Side-chain swaps in a minibinder against a Streptomyces peptidoglycan-binding domain

The target was a peptidoglycan-binding domain-containing protein from an unclassified Streptomyces.

Target sequence: MTVIPSTSGVSAAGIEAQCSLVRASRDLGHAGMNPGTVDGIFGRNSQNAMREFQRWVNRTFGAGSVAEDGLPGPESWPYLRRFF

Starting binder: PPARRRRRSELTPLIHAVARFRARVLAGGAPPELRRRVEALKDDPDADPLESAERIADLLVRNGVATEADREAYLRFQAFVFGMDLEEAYRRYQ

The predicted pose of the binder on its target:
């Protein structure tokens, strides 16, 4: 998956990104990465969780590895896929 | 990796159930007040997400927006995502 999820509608990308963030929250012990229930709509809670995930990526793999914009793009998707 | 793709393939029916469940709320199968309650439960940062999902599903079934089969599939997926083994999820929500 390399597609940026819709922020207003149900999408497969939204479901997959949310699942990855739930698993990352659990595996990394970081509650801020938890988007809540998975519904495929990449809204405020999902974007906040994604931003926390992107911050973790930059802290772990070096500053500037991904944008911290709360949206999973081509740079962030490889990191997300490690979790789901 | 191949294991990840097989896992996603095995999840396809559950992913479709999540999409159908949410589409029923969005497509106007639910009154505006019901939609607001669903969003409030989804957005509650202090609630356990699986507990919130159960409340959402129960609310939608109680209001005639979703069937019990829809609830079961939706909750199996949520439980699996939040760490329950897939076979246990099927056993719990049957």
């Amino acid at each position: 998956m390399t597609v940026i999820p819709s922020t207003s509608g149900v999408s497969a990308a939204g479901i997959e990104a949310q699942c990855s963030l739930v698993r990352a929250s659990r595996d990394l012990g970081h509650a801020g990465m938890n988007p809540g229930t998975v519904d495929g709509i990449f809204g405020r809670n999902s974007q906040n969780a994604m931003r926390e995930f992107q911050r973790w990526v930059n802290r772990t793999f070096g500053a500037g590895s991904v944008a911290e914009d709360g949206l999973p793009g081509p740079e962030s998707w490889p990191y997300l896929r490690r979790f789901f | 990796p191949p294991a990840r793709r097989r896992r996603r393939s095995e999840l396809t029916p559950l992913i479709h159930a999540v999409a159908r469940f949410r589409a029923r709320v969005l497509a106007g199968g639910a009154p505006p007040e019901l939609r607001r309650r669903v969003e409030a439960l989804k957005d509650d940062p202090d609630a356990d997400p699986l507990e919130s999902a159960e409340r959402i599903a129960d609310l939608l079934v109680r209001n005639g927006v979703a069937t019990e089969a829809d609830r079961e599939a939706y909750l199996r997926f949520q439980a699996f995502v939040f760490g329950m083994d897939l076979e246990e999820a099927y056993r719990r929500y049957q």

Nothing was measured in the lab; every structure and effect here was computed.

The first mutant was p.Val81Phe. Binder Val81 sat against target Cys19 and Val22, its backbone hydrogen-bonded to target Arg23. What the swap did, basically, was reduce predicted binding. No reliable pose emerged, so I can only suspect that the ring was too bulky.

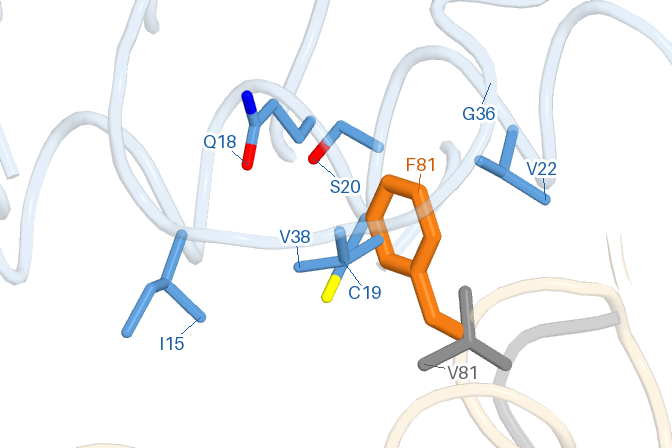
p.Val81Phe overlaid on the earlier pose near target Cys19 and Val22, with the old side chain gray, the new one orange and target residues blue. Here and below, any dashes link polar atoms that lie close in one sampled model; only those that persist from model to model count as bonds in the text.

Next came p.Arg5Leu/p.Arg22Ser. Binder Arg5 had no steady contact, while Arg22 lay against target Val10, Asp39 and Ile41, salt-bridging Asp39. The prediction: a far better binder, and the pair became the current lead. Leu5 made no steady contact either, but Ser22 stayed against Val10 and Asp39 and hydrogen-bonded to the Asp39 backbone. A small polar residue may suit that loop, though neither swap was tested alone.

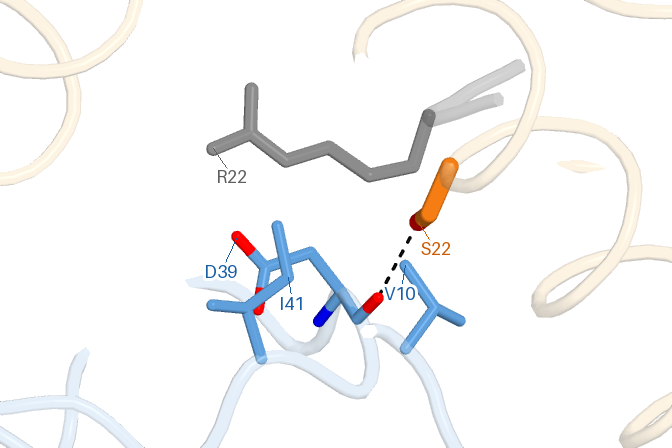
p.Arg22Ser beside target Val10, Asp39 and Ile41.

In p.Phe80Lys, the outgoing ring had rested on target Phe84, with a backbone hydrogen bond to target Arg23. After the swap, the binder was expected to bind far more loosely. Lys80 only grazed Arg23, and binder Val81 also lost its bond to that arginine. Trading an aromatic contact for a positive charge near Arg23 probably unsettled the patch.

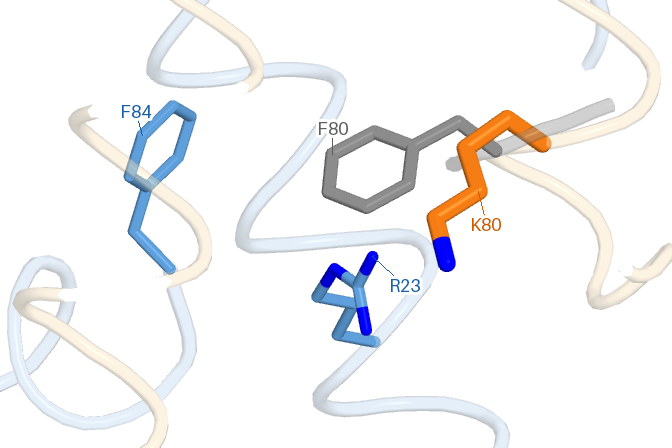
p.Phe80Lys with target Arg23 and Phe84.

The mutant p.Ile15Asp/p.Phe82Leu changed binder Ile15, which touched target Ala12, Ile15 and Glu16, and binder Phe82, which touched target Val22. This was probably a worse binder. Asp15 hardly reached the target's Ile15, and Leu82 traded Val22 for a backbone hydrogen bond to target Arg26. Either lost hydrophobic contact could have mattered, as could placing an acid near Glu16.

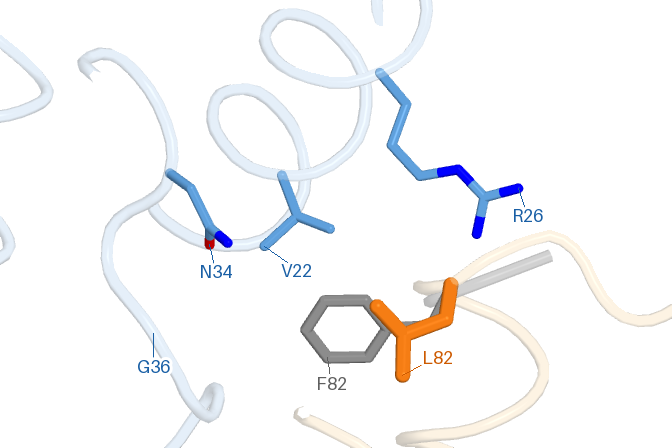
p.Phe82Leu near target Val22 and Arg26.

With p.Lys42Arg, the residue replaced was the binder lysine that salt-bridged target Asp39. The effect was to weaken predicted binding. Arg42 made the same bridge, so the contacts did not explain the drop.

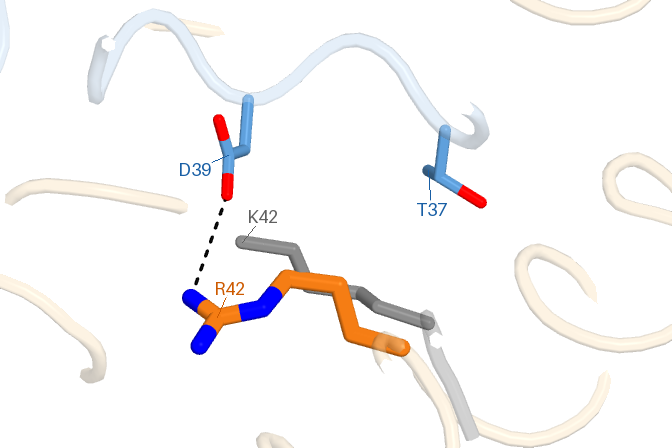
p.Lys42Arg beside target Thr37 and Asp39.

Then p.Lys42Asp/p.Val81Gln replaced both that lysine and the valine against target Cys19 and Val22. The forecast: a far worse binder. It had no trustworthy pose, but an acid facing Asp39 and a polar amide on a hydrophobic patch were both plausible liabilities.

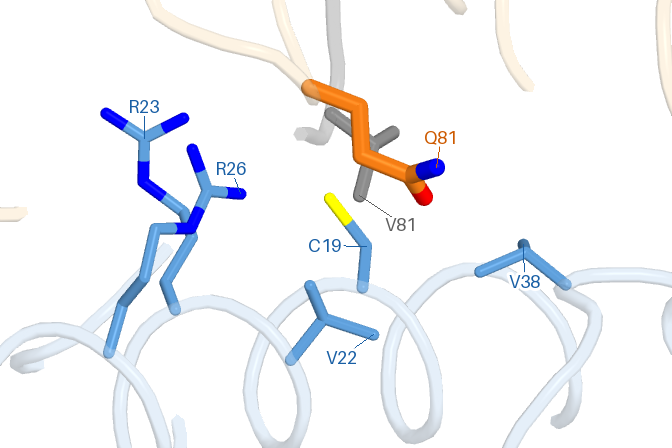
p.Val81Gln near target Cys19, Val22 and Arg23.

In p.Asp43Lys/p.Gln78Trp, binder Asp43 had hydrogen-bonded to target Asn45, and Gln78 had lain against target Val38, bonding to its backbone. After these swaps, modelled binding was far looser. Lys43 found no steady partner, and Trp78 touched Val38 without the hydrogen bond. The binder's Lys42 bridge and its Val81 and Phe82 contacts with target Val22 also went, suggesting that the binder had shifted.

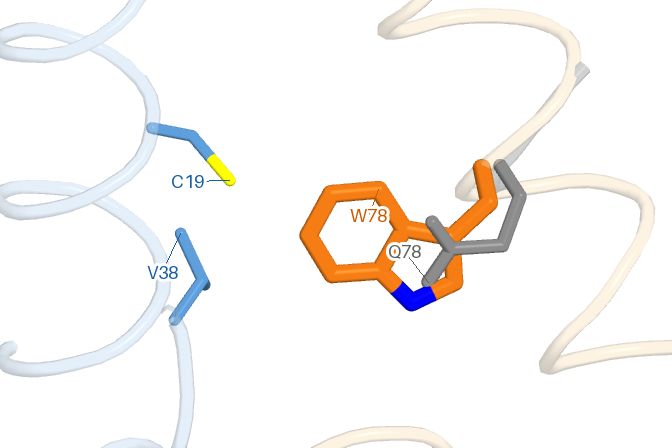
p.Gln78Trp near target Cys19 and Val38, with the old binder laid onto the new pose.

The pair p.Gln78Ile/p.Val81Phe again altered the binder's contacts with target Val38, Cys19 and Val22. It was probably a far worse binder. The pose was too uncertain to read, but Phe81 had already been unfavorable alone, and an isoleucine side chain could not supply glutamine's hydrogen bond.

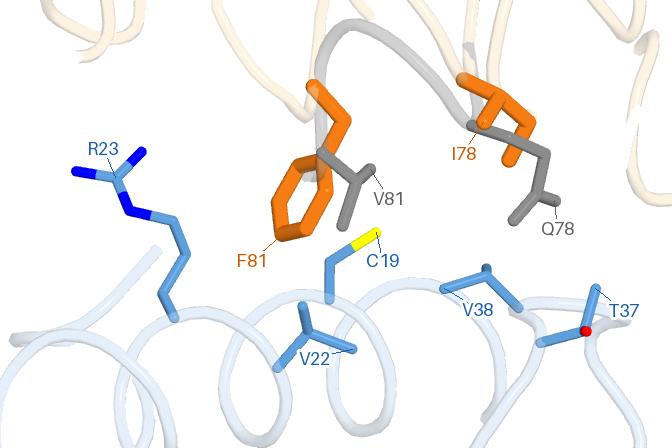
p.Gln78Ile/p.Val81Phe near target Cys19, Val22 and Val38.

Next was p.Ala19Arg, at a binder alanine that just brushed target Val10 and Ile15. What this did was boost predicted binding, making it the current lead. Arg19 lay against both residues without forming a salt bridge, so the gain likely came from its reach rather than its charge.

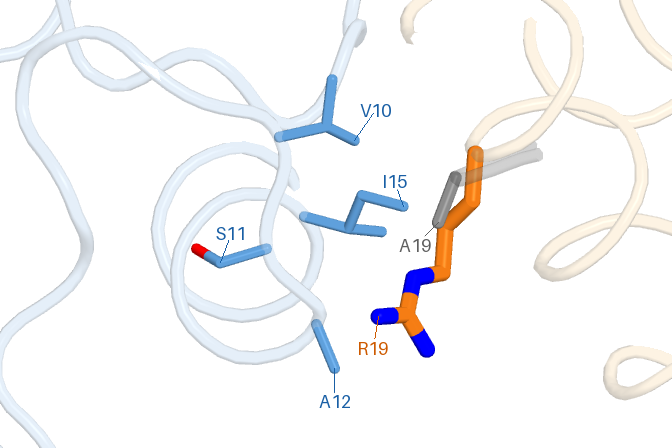
p.Ala19Arg with target Val10, Ser11, Ala12 and Ile15.

In p.Val18Asn/p.Phe77Ala, binder Val18 had touched target Ile15 and Asp39, and Phe77 had covered target Ile15 and Cys19. The computed result: a far worse binder. No dependable pose was found. Both swaps took hydrophobic surface away from the target's Ile15, a likely cause that I could not divide between them.

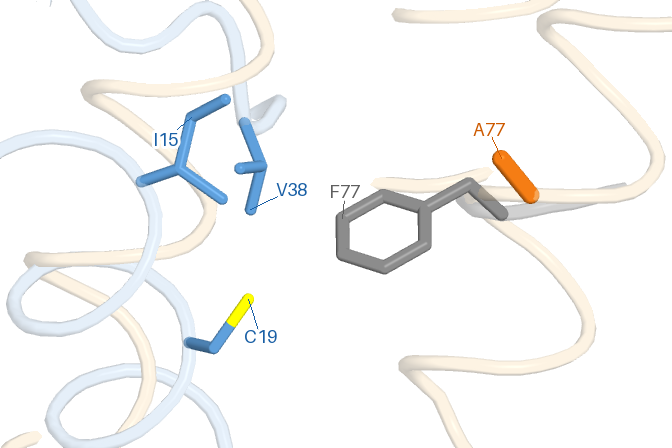
p.Phe77Ala overlaid on the earlier pose near target Ile15, Cys19 and Val38.

The mutant p.Tyr74Thr/p.Phe80Val replaced binder Tyr74, which skimmed target Thr37 and Val38, and Phe80, the partner of target Phe84 and Arg23. Afterwards, the binder was predicted to hold more loosely. Thr74 had no steady contact, and Val80 only grazed Arg23. As with lysine at position 80, losing the ring against Phe84 may have contributed.

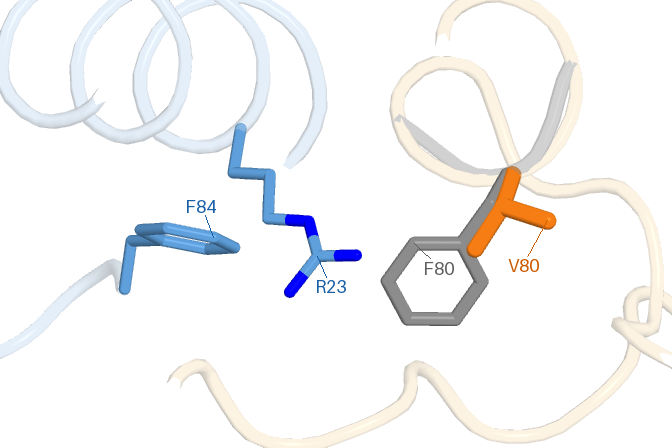
p.Phe80Val with target Arg23 and Phe84.

In p.Arg7Trp/p.Ser22Val, binder Arg7 had no steady partner, while Ser22 touched target Val10 and bonded to the Asp39 backbone. This one was probably a far worse binder. Trp7 reached target Phe84 and Val22 of the binder added target Ile41, but the serine's hydrogen bond disappeared. That bond may have been worth more than the added contacts, though the tryptophan could also have hurt.

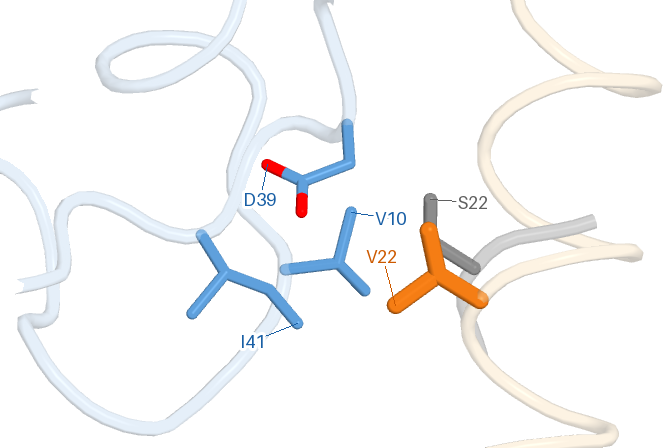
p.Ser22Val beside target Val10, Asp39 and Ile41.

Then p.Lys42Leu took out the binder lysine paired with target Asp39. It cut predicted binding sharply. Leu42 settled against target Thr37, leaving the acid without that partner. Positive charge seemed important here, although the arginine mutant had shown that charge alone was not enough.

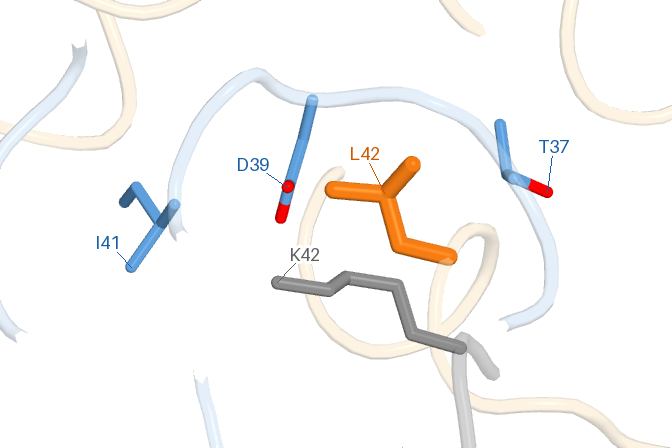
p.Lys42Leu near target Thr37, Asp39 and Ile41.

The pair p.Val18Ile/p.Tyr74Phe changed binder Val18, against target Ile15 and Asp39, and Tyr74, lightly touching target Thr37 and Val38. The prediction: a better binder, and both swaps entered the current lead. Ile18 kept the Ile15 contact but not Asp39, while Phe74 now sat properly against Thr37. An added methyl and a removed hydroxyl may each have improved the hydrophobic fit.

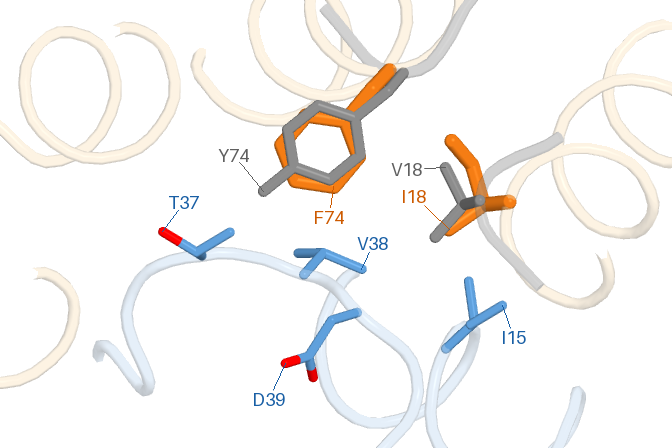
p.Val18Ile/p.Tyr74Phe with target Ile15, Thr37, Val38 and Asp39.

In p.Arg8Lys/p.Ser22Met, binder Arg8 had salt-bridged target Glu16 and leaned on target Arg81 despite their like charges, while Ser22 touched target Val10 and bonded to the Asp39 backbone. After the swaps, binding was expected to be far looser. Lys8 merely brushed target Phe84, and Met22 touched Val10 and Asp39 without the hydrogen bond. Losing either polar anchor could have been responsible.

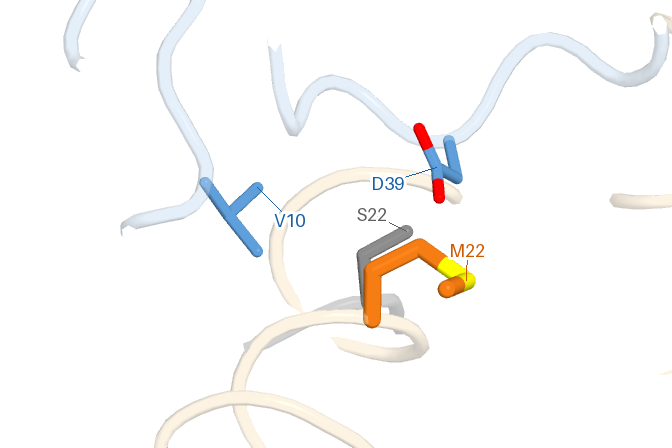
p.Ser22Met beside target Val10 and Asp39.

The mutant p.Ile18Val/p.Val81Ala trimmed binder Ile18, against target Ile15, and Val81, against target Cys19 and Val22. It was probably a worse binder. Val18 still touched Ile15, but Ala81 kept only Cys19, losing Val22 and the backbone bond to target Arg23. Alanine was perhaps too small, though undoing the earlier swap at 18 may also have counted.

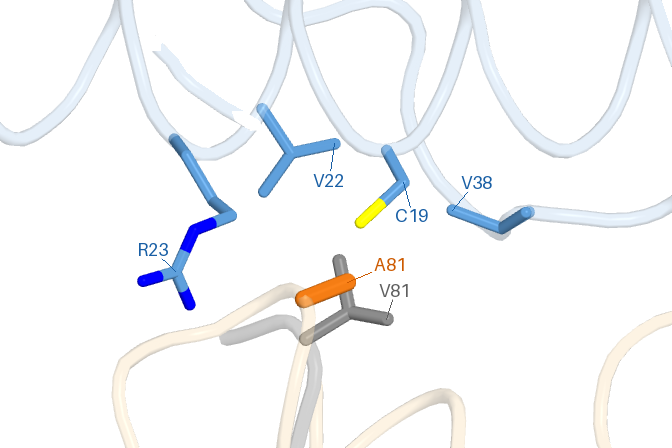
p.Val81Ala near target Cys19, Val22 and Arg23.

In p.Arg4Lys/p.Arg19Gln, binder Arg4 had rested on target Arg81 and bonded to its backbone, and Arg19 by then lay against target Ser11 and Ala12. What the pair did, basically, was leave predicted binding about as it was, so the current lead stayed. Lys4 kept the hydrogen bond and Gln19 kept both contacts, consistent with length mattering more than charge at 19.

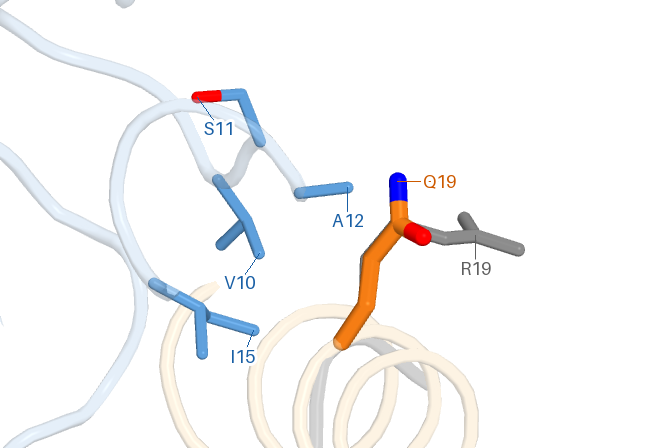
p.Arg19Gln with target Val10, Ser11, Ala12 and Ile15.

The best design overall carried p.Arg5Leu/p.Val18Ile/p.Ala19Arg/p.Arg22Ser/p.Tyr74Phe. It had a confidently modelled interface and was predicted to bind far better than the start.

Final binder: PPARLRRRSELTPLIHAIRRFSARVLAGGAPPELRRRVEALKDDPDADPLESAERIADLLVRNGVATEADREAFLRFQAFVFGMDLEEAYRRYQ

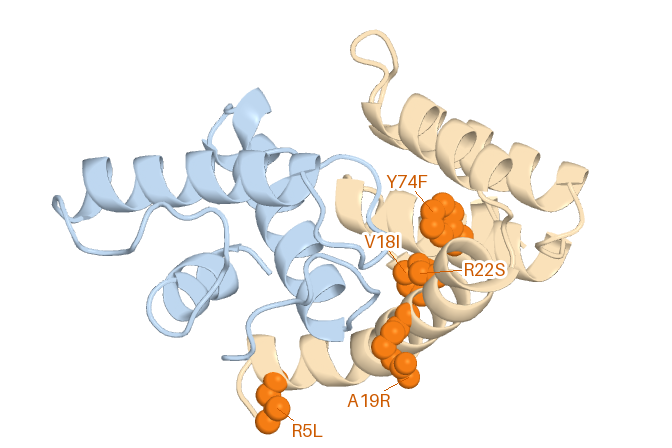
The whole final complex, with the target pale blue, the binder pale orange and side chains that differ from the start as orange spheres.

The predictions favored hydrophobic cover for the target's Ile15, Cys19, Val22 and Phe84, supplied by binder Ile15, Ile18, Phe77, Phe80, Val81 and Phe82, with Phe74 against target Thr37. Size appeared to matter at binder position 81, where valine outdid every mutant tried, and position 19 did better with a long side chain than with alanine.

Around that core, they favored specific polar partners: binder Lys42 for the charge of target Asp39, Ser22 for its backbone, Gln78 for the backbone of target Val38, Arg8 for target Glu16, and Asp43 for target Arg44 and Asn45. The clearest things to avoid were replacing binder Lys42, even with arginine, putting lysine at 80, and putting phenylalanine at 81. Paired swaps also argued, less directly, against polar residues in the hydrophobic core and against trading the hydrogen bonds at 22 and 78 for hydrophobic bulk.